Student: How does a nanobody grip a helical surface where greasy and aromatic side chains lie beside charged ones? The target is a DUF1353 domain-containing protein from Rhodospirillales.

Target sequence: MFLPSSAFRNVAFETPLRIERAIEAVRRDGARVEAILLAPYRVSFDWRNSRWSLTVPAGFKAAPSVPPALHGIVPFWGALFEASICHDYAYWTRCFDTDDSKGGRSHADALLASLMRSGGADFADTAEVYTAVNAFGGSHYFVNAYQPKNGLKLESGK

Starting nanobody, numbered sequentially rather than by an antibody scheme: QVQLVESGGGSVQAGGSLRLSCVASGDTSGIYGMGWFRQAPGKEREGVAALNRDGGYSYYADSVKGRFTVSLDNAKNTVYLQMNSLKPEDTALYYCAAISVSRRGGIPRGFKRYWGQGTQVTVSA

A model of the two together, with the target as the first chain:
């Protein structure tokens, strides 16, 4: 299946990422919170022949599902970390589980890869992170429920 | 640790097909993903295709989508690259790669990359 480079194209980073570090914070799903957003973080992209944006809200307690041990071969800070905020939010909300969206987790993982590449990560690092979240991320995805108010928005007139 | 040995390279005319194989040996129980990279003369190594060990998720470079298919036979610890509709620009040394994970109590503790020695693919006009 050809997901990352064909599913999400023309990525634009609409806002800077503004965070504070979380110390000893744990989410209800048991995940260790790495950061709390101080402002909305917004990215936009082409998906399914339309322009979309995803806005991660201020106050979101980010607990990226990328295994920490992978940081030994893929730099965490930078393109991976920024992409992982959106990925974690997409897992938390299940925003890609729409009526026509079989495999919402697959779309969240593909978005992670597209954001990493657009943020400057090379193919090797991107492929490794993508395969890792595919392999290890299911327990983080399926414990959540779809949230209709989830920051994924079809952009009209643009 | 892990050794990767590629085979199946060779010369073919444009439009032809080749199937590359890569056999993993040694401590393969930790391998969770395998893939293919290539390097043409005078160019940097670039990624071609990768998949996770269960074969359910794959990732392709845009330049090979629709023409190349990566697959895995877990019983043989072998990853394949089926290359169809070959073009002269596919000429390169093709490398197998693997990512292994070490675990403790089911928790990933470390990741390591492994590379094969490469197999040459030459596509003539």
């Amino acid at each position: 299946m050809f997901l990352p480079s064909s599913a999400f194209r023309n990525v634009a980073f609409e806002t800077p990422l503004r965070i504070e570090r979380a110390i000893e914070a744990v989410r209800r799903d048991g995940a260790r919170v790495e950061a709390i957003l101080l402002a909305p973080y917004r990215v936009s992209f082409d998906w399914r022949n339309s322009r979309w944006s995803l806005t991660v809200p201020a106050g979101f307690k980010a607990a990226p599902s990328v295994p920490p041990a992978l940081h030994g071969i893929v730099p965490f800070w930078g393109a991976l970390f920024e992409a992982s905020i959106c990925h974690d939010y997409a897992y938390w909300t299940r925003c890609f589980d729409t009526d026509d969206s079989k495999g919402g987790r697959s779309h969240a993982d593909a978005l992670l890869a597209s954001l990493m590449r657009s943020g400057g990560a090379d193919f090797a690092d991107t492929a490794e992170v993508y395969t890792a979240v595919n392999a290890f991320g299911g327990s983080h995805y399926f414990v959540n429920a779809y949230q209709p108010k989830n920051g994924l928005k079809l952009e009209s007139g643009k | 640790q892990v050794q990767l040995v590629e085979s199946g390279g060779g010369s073919v005319q444009a439009g032809g097909s080749l199937r590359l194989s890569c056999v993993a040996s040694g401590d393969t129980s930790g391998i969770y993903g395998m893939g293919w990279f290539r390097q043409a003369p005078g160019k940097e190594r670039e990624g071609v295709a990768a998949l996770n060990r269960d074969g359910g998720y794959s990732y392709y470079a845009d330049s090979v989508k629709g023409r190349f298919t990566v697959s895995l036979d877990n019983a043989k610890n072998t990853v394949y690259l089926q290359m169809n509709s070959l073009k002269p620009e596919d000429t390169a040394l093709y490398y197998c790669a693997a990512i292994s994970v070490s675990r403790r109590g089911g928790i990933p503790r470390g990741f390591k990359r492994y590379w094969g020695q490469g197999t040459q693919v030459t596509v003539s006009a």

Tutor: It has to cover the hydrophobic patches without leaving polar groups buried and unpaired. All structures and binding outcomes here are computed, not measured.

Student: Call the best design so far the template. Does glycine in place of Arg103, in CDR3, make it a better or a worse binder?

Tutor: A worse one, by prediction. Arg103 rests on the target's Phe136, and glycine has no side chain to offer that ring. The variant finds no reliable pose.

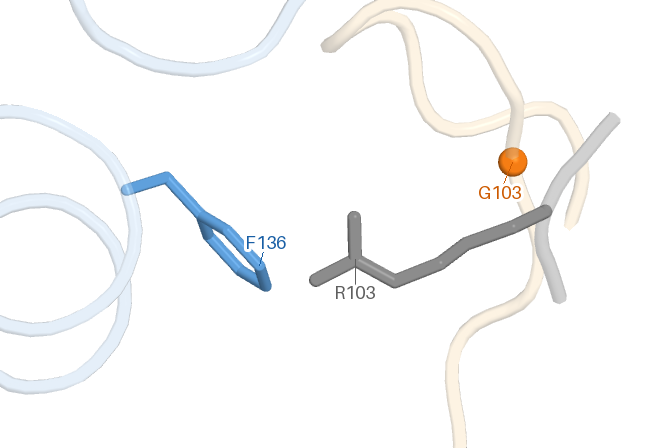
Glycine in place of Arg103 on the template's pose near Phe136, with the old side chain gray, the new orange and target residues blue. These views use one predicted model apiece and draw its polar contacts as dashes; a bond that most other predictions lack is treated as absent in the text.

Student: True or false: with glycine in place of Tyr32, in CDR1, it binds less tightly.

Tutor: True, as modelled. Tyr32 lies against the target's Thr131, Ala132 and Phe136 and hydrogen-bonds to the Glu128 backbone. Removing it probably leaves a hollow, and the placement becomes uncertain.

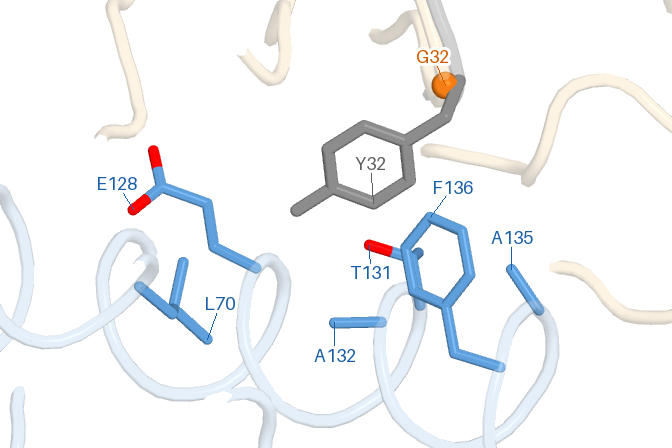
Glycine in place of Tyr32 on the template's pose, near Glu128, Thr131 and Phe136.

Student: Glutamate in place of Tyr32, with threonine in place of Arg113 in CDR3: help or hindrance?

Tutor: A predicted hindrance, with no dependable pose. Arg113 forms salt bridges with the target's Asp125 and Glu128. Threonine cannot, and glutamate brings negative charge to that acidic neighborhood, so either edit could be responsible.

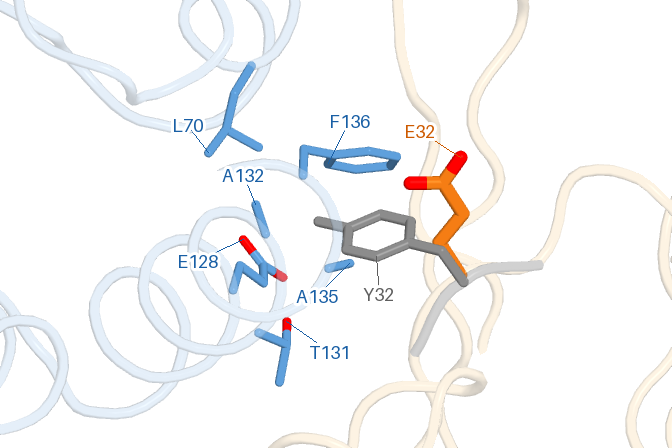
Glutamate in place of Tyr32 on the template's pose, near Glu128 and Phe136.

Student: Does threonine in place of Tyr32, with asparagine in place of Tyr59 in CDR2, retain, exceed or fall short of the template's binding?

Tutor: It is expected to fall short. Tyr59 covers the target's Phe123, Thr126, Ala127 and Tyr130. Both rings give way to small polar groups, probably poor cover for these patches, and no clear pose emerges.

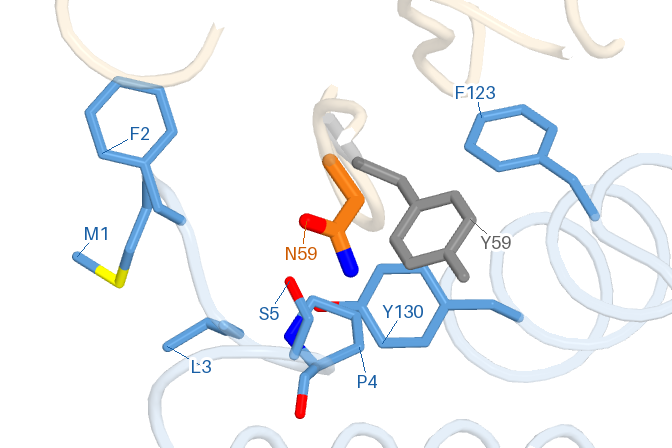
Asparagine in place of Tyr59 on the template's pose, near Phe123 and Tyr130.

Student: True or false: phenylalanine in place of both Leu51 and Tyr57, in CDR2, weakens binding.

Tutor: True, in the prediction. Leu51 only grazes the target's Thr131, while Tyr57 meets Asn134. Without a trustworthy pose, added bulk and the lost hydroxyl both remain suspects.

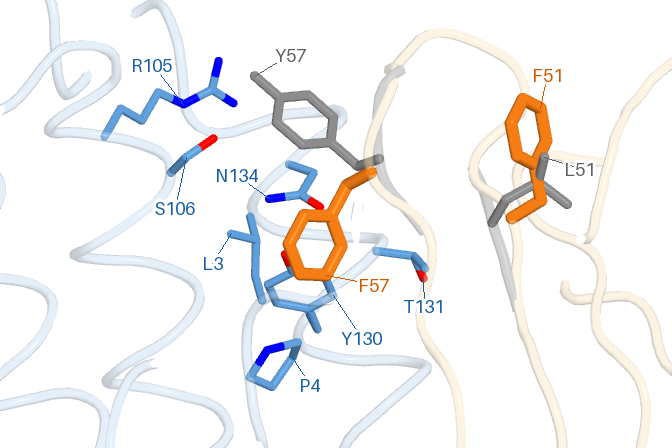
Phenylalanine in place of Leu51 and Tyr57 on the template's pose, near Thr131 and Asn134.

Student: Does leucine in place of Ser58, in CDR2, damage binding?

Tutor: It does; modelled binding suffers and the pose is unsettled. Ser58 merely brushes the target's Tyr130, so the contacts don't explain why.

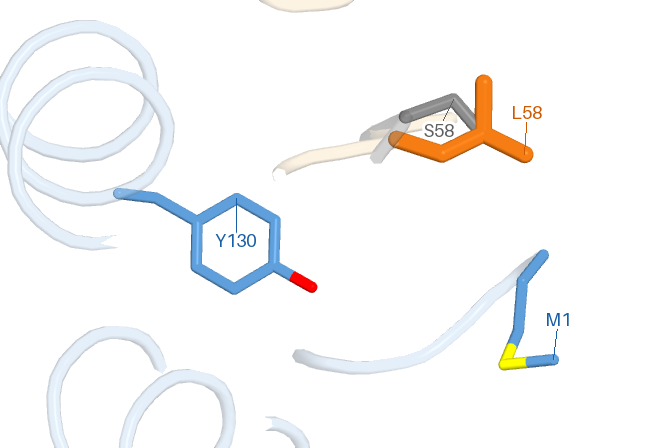
Leucine in place of Ser58 on the template's pose, near Met1 and Tyr130.

Student: Better or worse with proline in place of Asn52, in CDR2?

Tutor: Better, by prediction, and this becomes the template. Asparagine touches the target's Thr131, whereas proline also reaches Tyr130 and Asn134. Its compact ring plausibly fits the helix face and steadies the loop. The binder's Tyr57 moves from Asn134 toward the target's Met1 and Leu3.

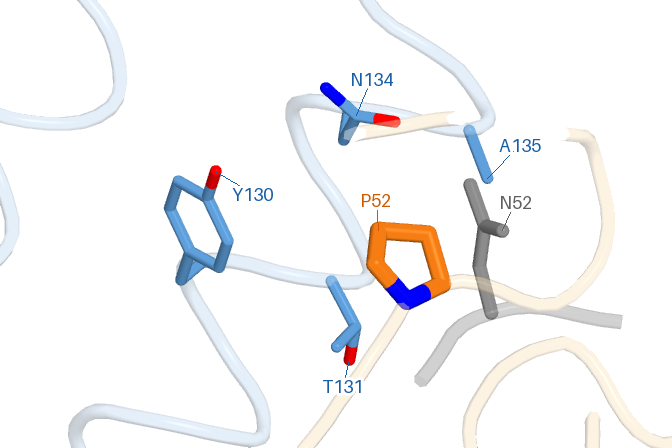
Proline in place of Asn52, beside Tyr130, Thr131 and Asn134.

Student: True or false: glutamine in place of Tyr57 binds less tightly.

Tutor: True, as computed. Tyrosine spreads over the target's first three residues and Ser106. Glutamine hydrogen-bonds to the Phe2 backbone and touches Pro4, but that apparently cannot replace a broad ring. The binder's Tyr59 also loses the target's Tyr130.

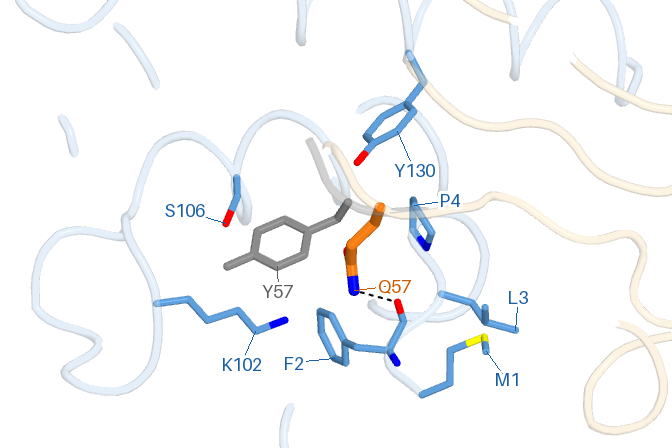
Glutamine in place of Tyr57, near Phe2, Leu3, Pro4 and Ser106.

Student: Your verdict on asparagine in place of Pro52, with phenylalanine in place of Arg104 in CDR3?

Tutor: A large predicted hindrance, leaving no credible pose. Undoing the proline gives up a known gain in the model. Arg104 has no steady target contact, so its share is unclear.

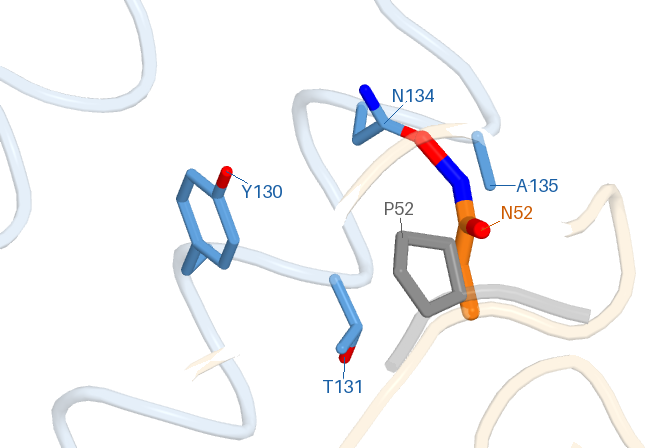
Asparagine in place of Pro52, near Tyr130, Thr131 and Asn134.

Student: How does leucine in place of Tyr32, with tyrosine in place of Ile99 in CDR3, compare with the template?

Tutor: It exceeds it in predicted binding, and both edits carry forward. Leucine keeps the target's Thr131, Ala135 and Phe136 covered, though not Ala132, so an aromatic ring seems dispensable here. Tyr99 extends isoleucine's contact with the target's Glu128 to Ala127, and the binder's Tyr57 now hydrogen-bonds to the target's His107. Neither edit can be credited alone.

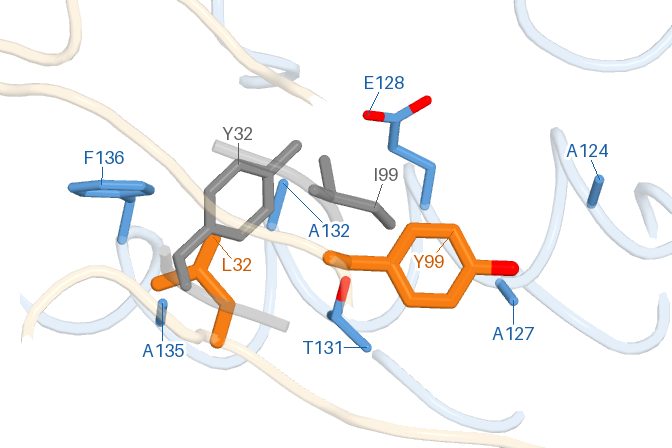
Leucine in place of Tyr32 and tyrosine in place of Ile99, near Ala127, Glu128, Thr131 and Phe136.

Student: True or false: proline in place of Leu32 makes a weaker binder.

Tutor: True, much weaker as modelled. Proline keeps the target's Phe136 but loses Thr131 and Ala135, and the binder's Pro108 and Phe111 shed contacts too. Despite new hydrogen bonds from Tyr99, proline seems too short or too constraining here.

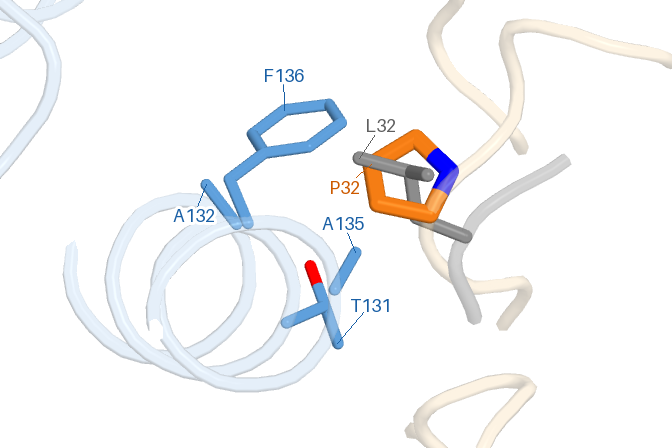
Proline in place of Leu32, near Thr131, Ala135 and Phe136.

Student: Does leucine in place of Tyr59 damage binding?

Tutor: It doesn't; predicted binding improves, giving a new template. Tyrosine by now contacts the target's Ala113, Arg117, Phe123 and Thr126. Leucine gives up a hydrogen bond to Arg117 and settles among Ala113, Phe123, Ala127 and Tyr130, suggesting that hydrophobic fit matters more. The binder's Tyr99 also gains a hydrogen bond to the target's Ala124 backbone.

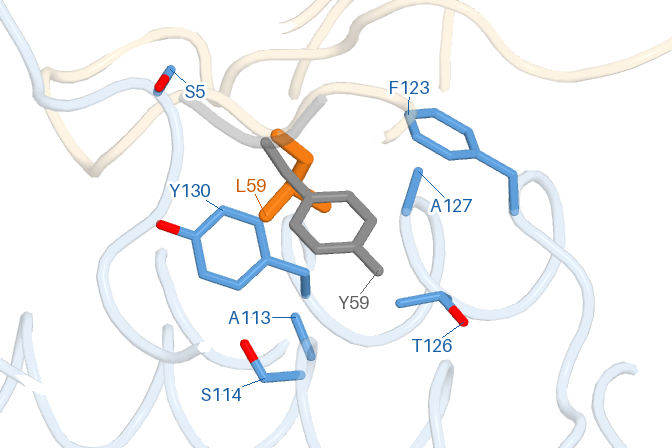
Leucine in place of Tyr59, among Ala113, Phe123, Ala127 and Tyr130.

Student: Better or worse with arginine in place of Gly56, in CDR2?

Tutor: Neither; predicted binding is comparable, so the template stays. Glycine skims the target's Tyr130 and Asn134, while arginine reaches Ser106 to no evident benefit.

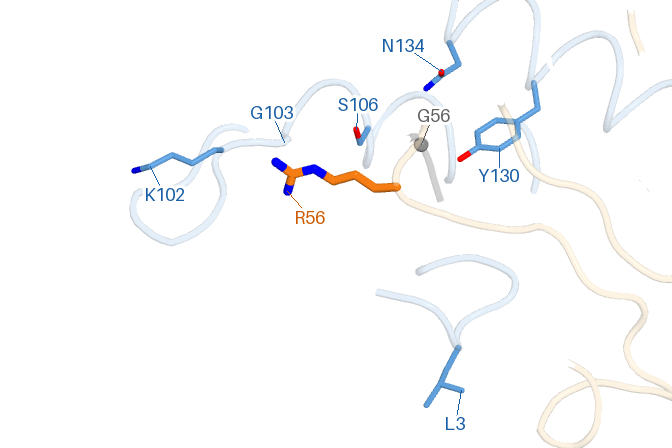
Arginine in place of Gly56, near Ser106, Tyr130 and Asn134.

Student: True or false: valine in place of Arg103 binds less tightly.

Tutor: False; computed binding is roughly equal, and the edit isn't kept. Valine still leans on the target's Phe136. Given the glycine result on the earlier template, this position probably needs some carbon against the ring, and not necessarily a charge.

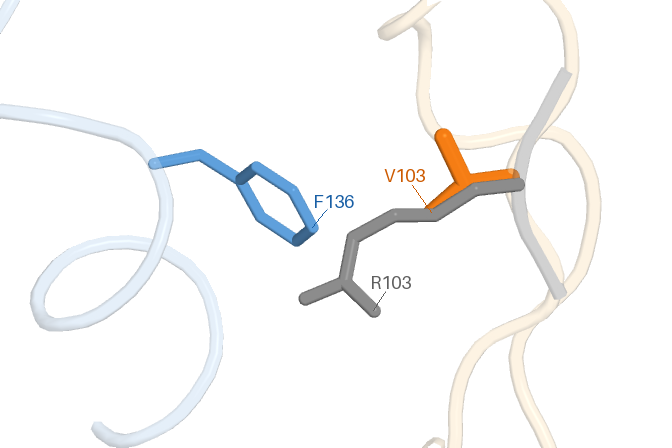
Valine in place of Arg103, beside Phe136.

Student: Glutamate in place of Gly56, with asparagine in place of Gly106 in CDR3: help or hindrance?

Tutor: Neither, really, by prediction, and the template stands. Glutamate meets the target's Ser106 just as arginine does, suggesting that position 56 tolerates either charge. Asparagine loses only glycine's faint touch on the target's Phe136.

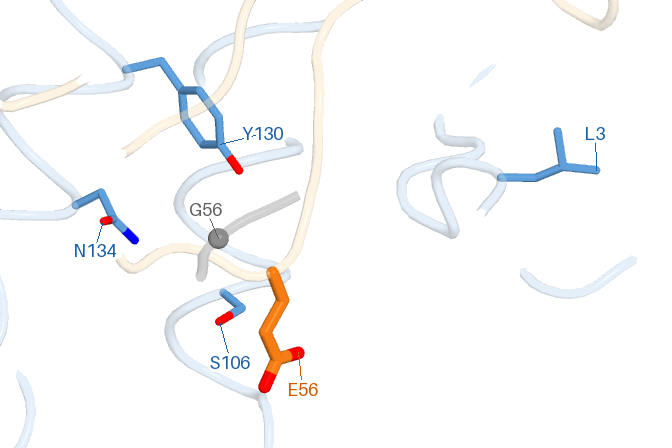
Glutamate in place of Gly56, near Ser106, Tyr130 and Asn134.

Student: Does arginine in place of Pro52 retain, exceed or fall short of the template's binding?

Tutor: It is predicted to fall far short. Arginine keeps proline's contacts with the target's Tyr130 and Asn134 and adds a salt bridge to Asp109. But the pose shifts: the binder's Tyr99 loses its hydrogen bond, and Arg103 leaves the target's Phe136. Making room for the long side chain likely costs more than it returns.

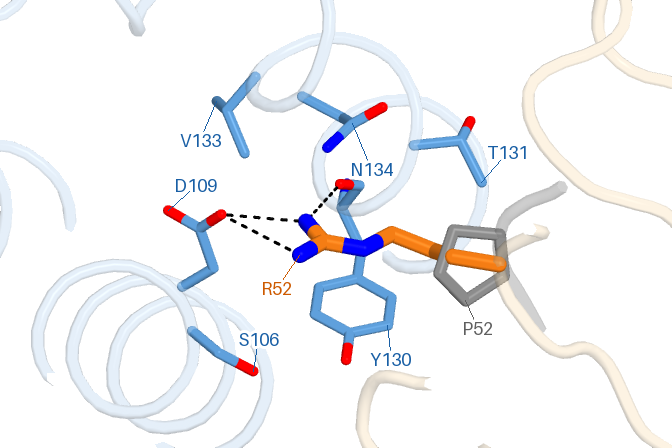
Arginine in place of Pro52, near Asp109, Tyr130 and Asn134.

Student: True or false: alanine in place of Gly33 in CDR1, with leucine in place of Pro108 in CDR3, weakens binding.

Tutor: True, and greatly, in the model. Alanine presses on the target's Thr131, which glycine hardly reaches. Leucine trades proline's hold on the target's Pro67 and Phe136 for Ala69, and the binder's Phe111 loses Pro67 too. Crowding or a reshaped loop could be the cause.

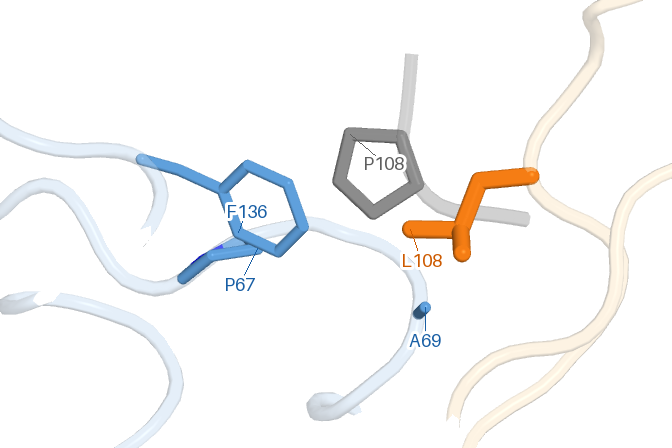
Leucine in place of Pro108, near Pro67, Ala69 and Phe136.

Student: Which design comes out best?

Tutor: The one carrying Leu32, Pro52, Leu59 and Tyr99. Its predicted binding is far better than the start's, with a confidently modelled interface.

Final sequence: QVQLVESGGGSVQAGGSLRLSCVASGDTSGILGMGWFRQAPGKEREGVAALPRDGGYSLYADSVKGRFTVSLDNAKNTVYLQMNSLKPEDTALYYCAAYSVSRRGGIPRGFKRYWGQGTQVTVSA

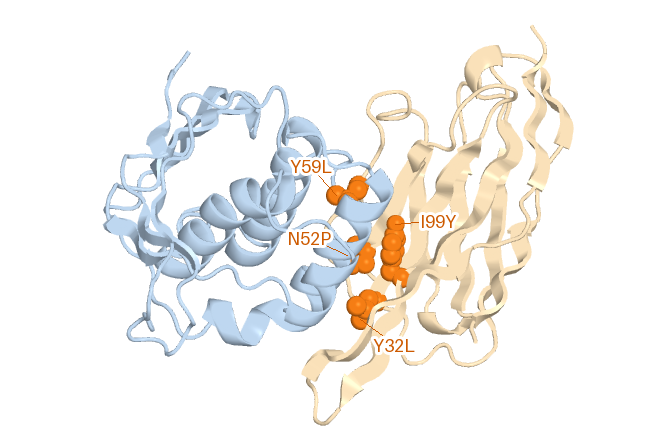
The final complex, target pale blue and binder pale orange, with side chains that differ from the start as orange spheres.

Student: So what does this target want?

Tutor: The predictions favor close hydrophobic cover of the helix face running from its Phe123 to Phe136. The binder's Leu59, Phe37 and Ala50 gather around Phe123, while Leu32, Val101, Pro108, Phe111 and the side chain at 103 surround Phe136. Between them, position 52 does best with compact proline.

Polar support comes from the binder's Tyr57 at the target's His107, Tyr99 at the Ala124 backbone, and Arg113 at Asp125 and Glu128. Position 56 looks permissive. The predictions argue against glycine at 32 or 103, proline at 32, glutamine at 57, leucine at 58, and a long arginine at 52, even when it brings a salt bridge.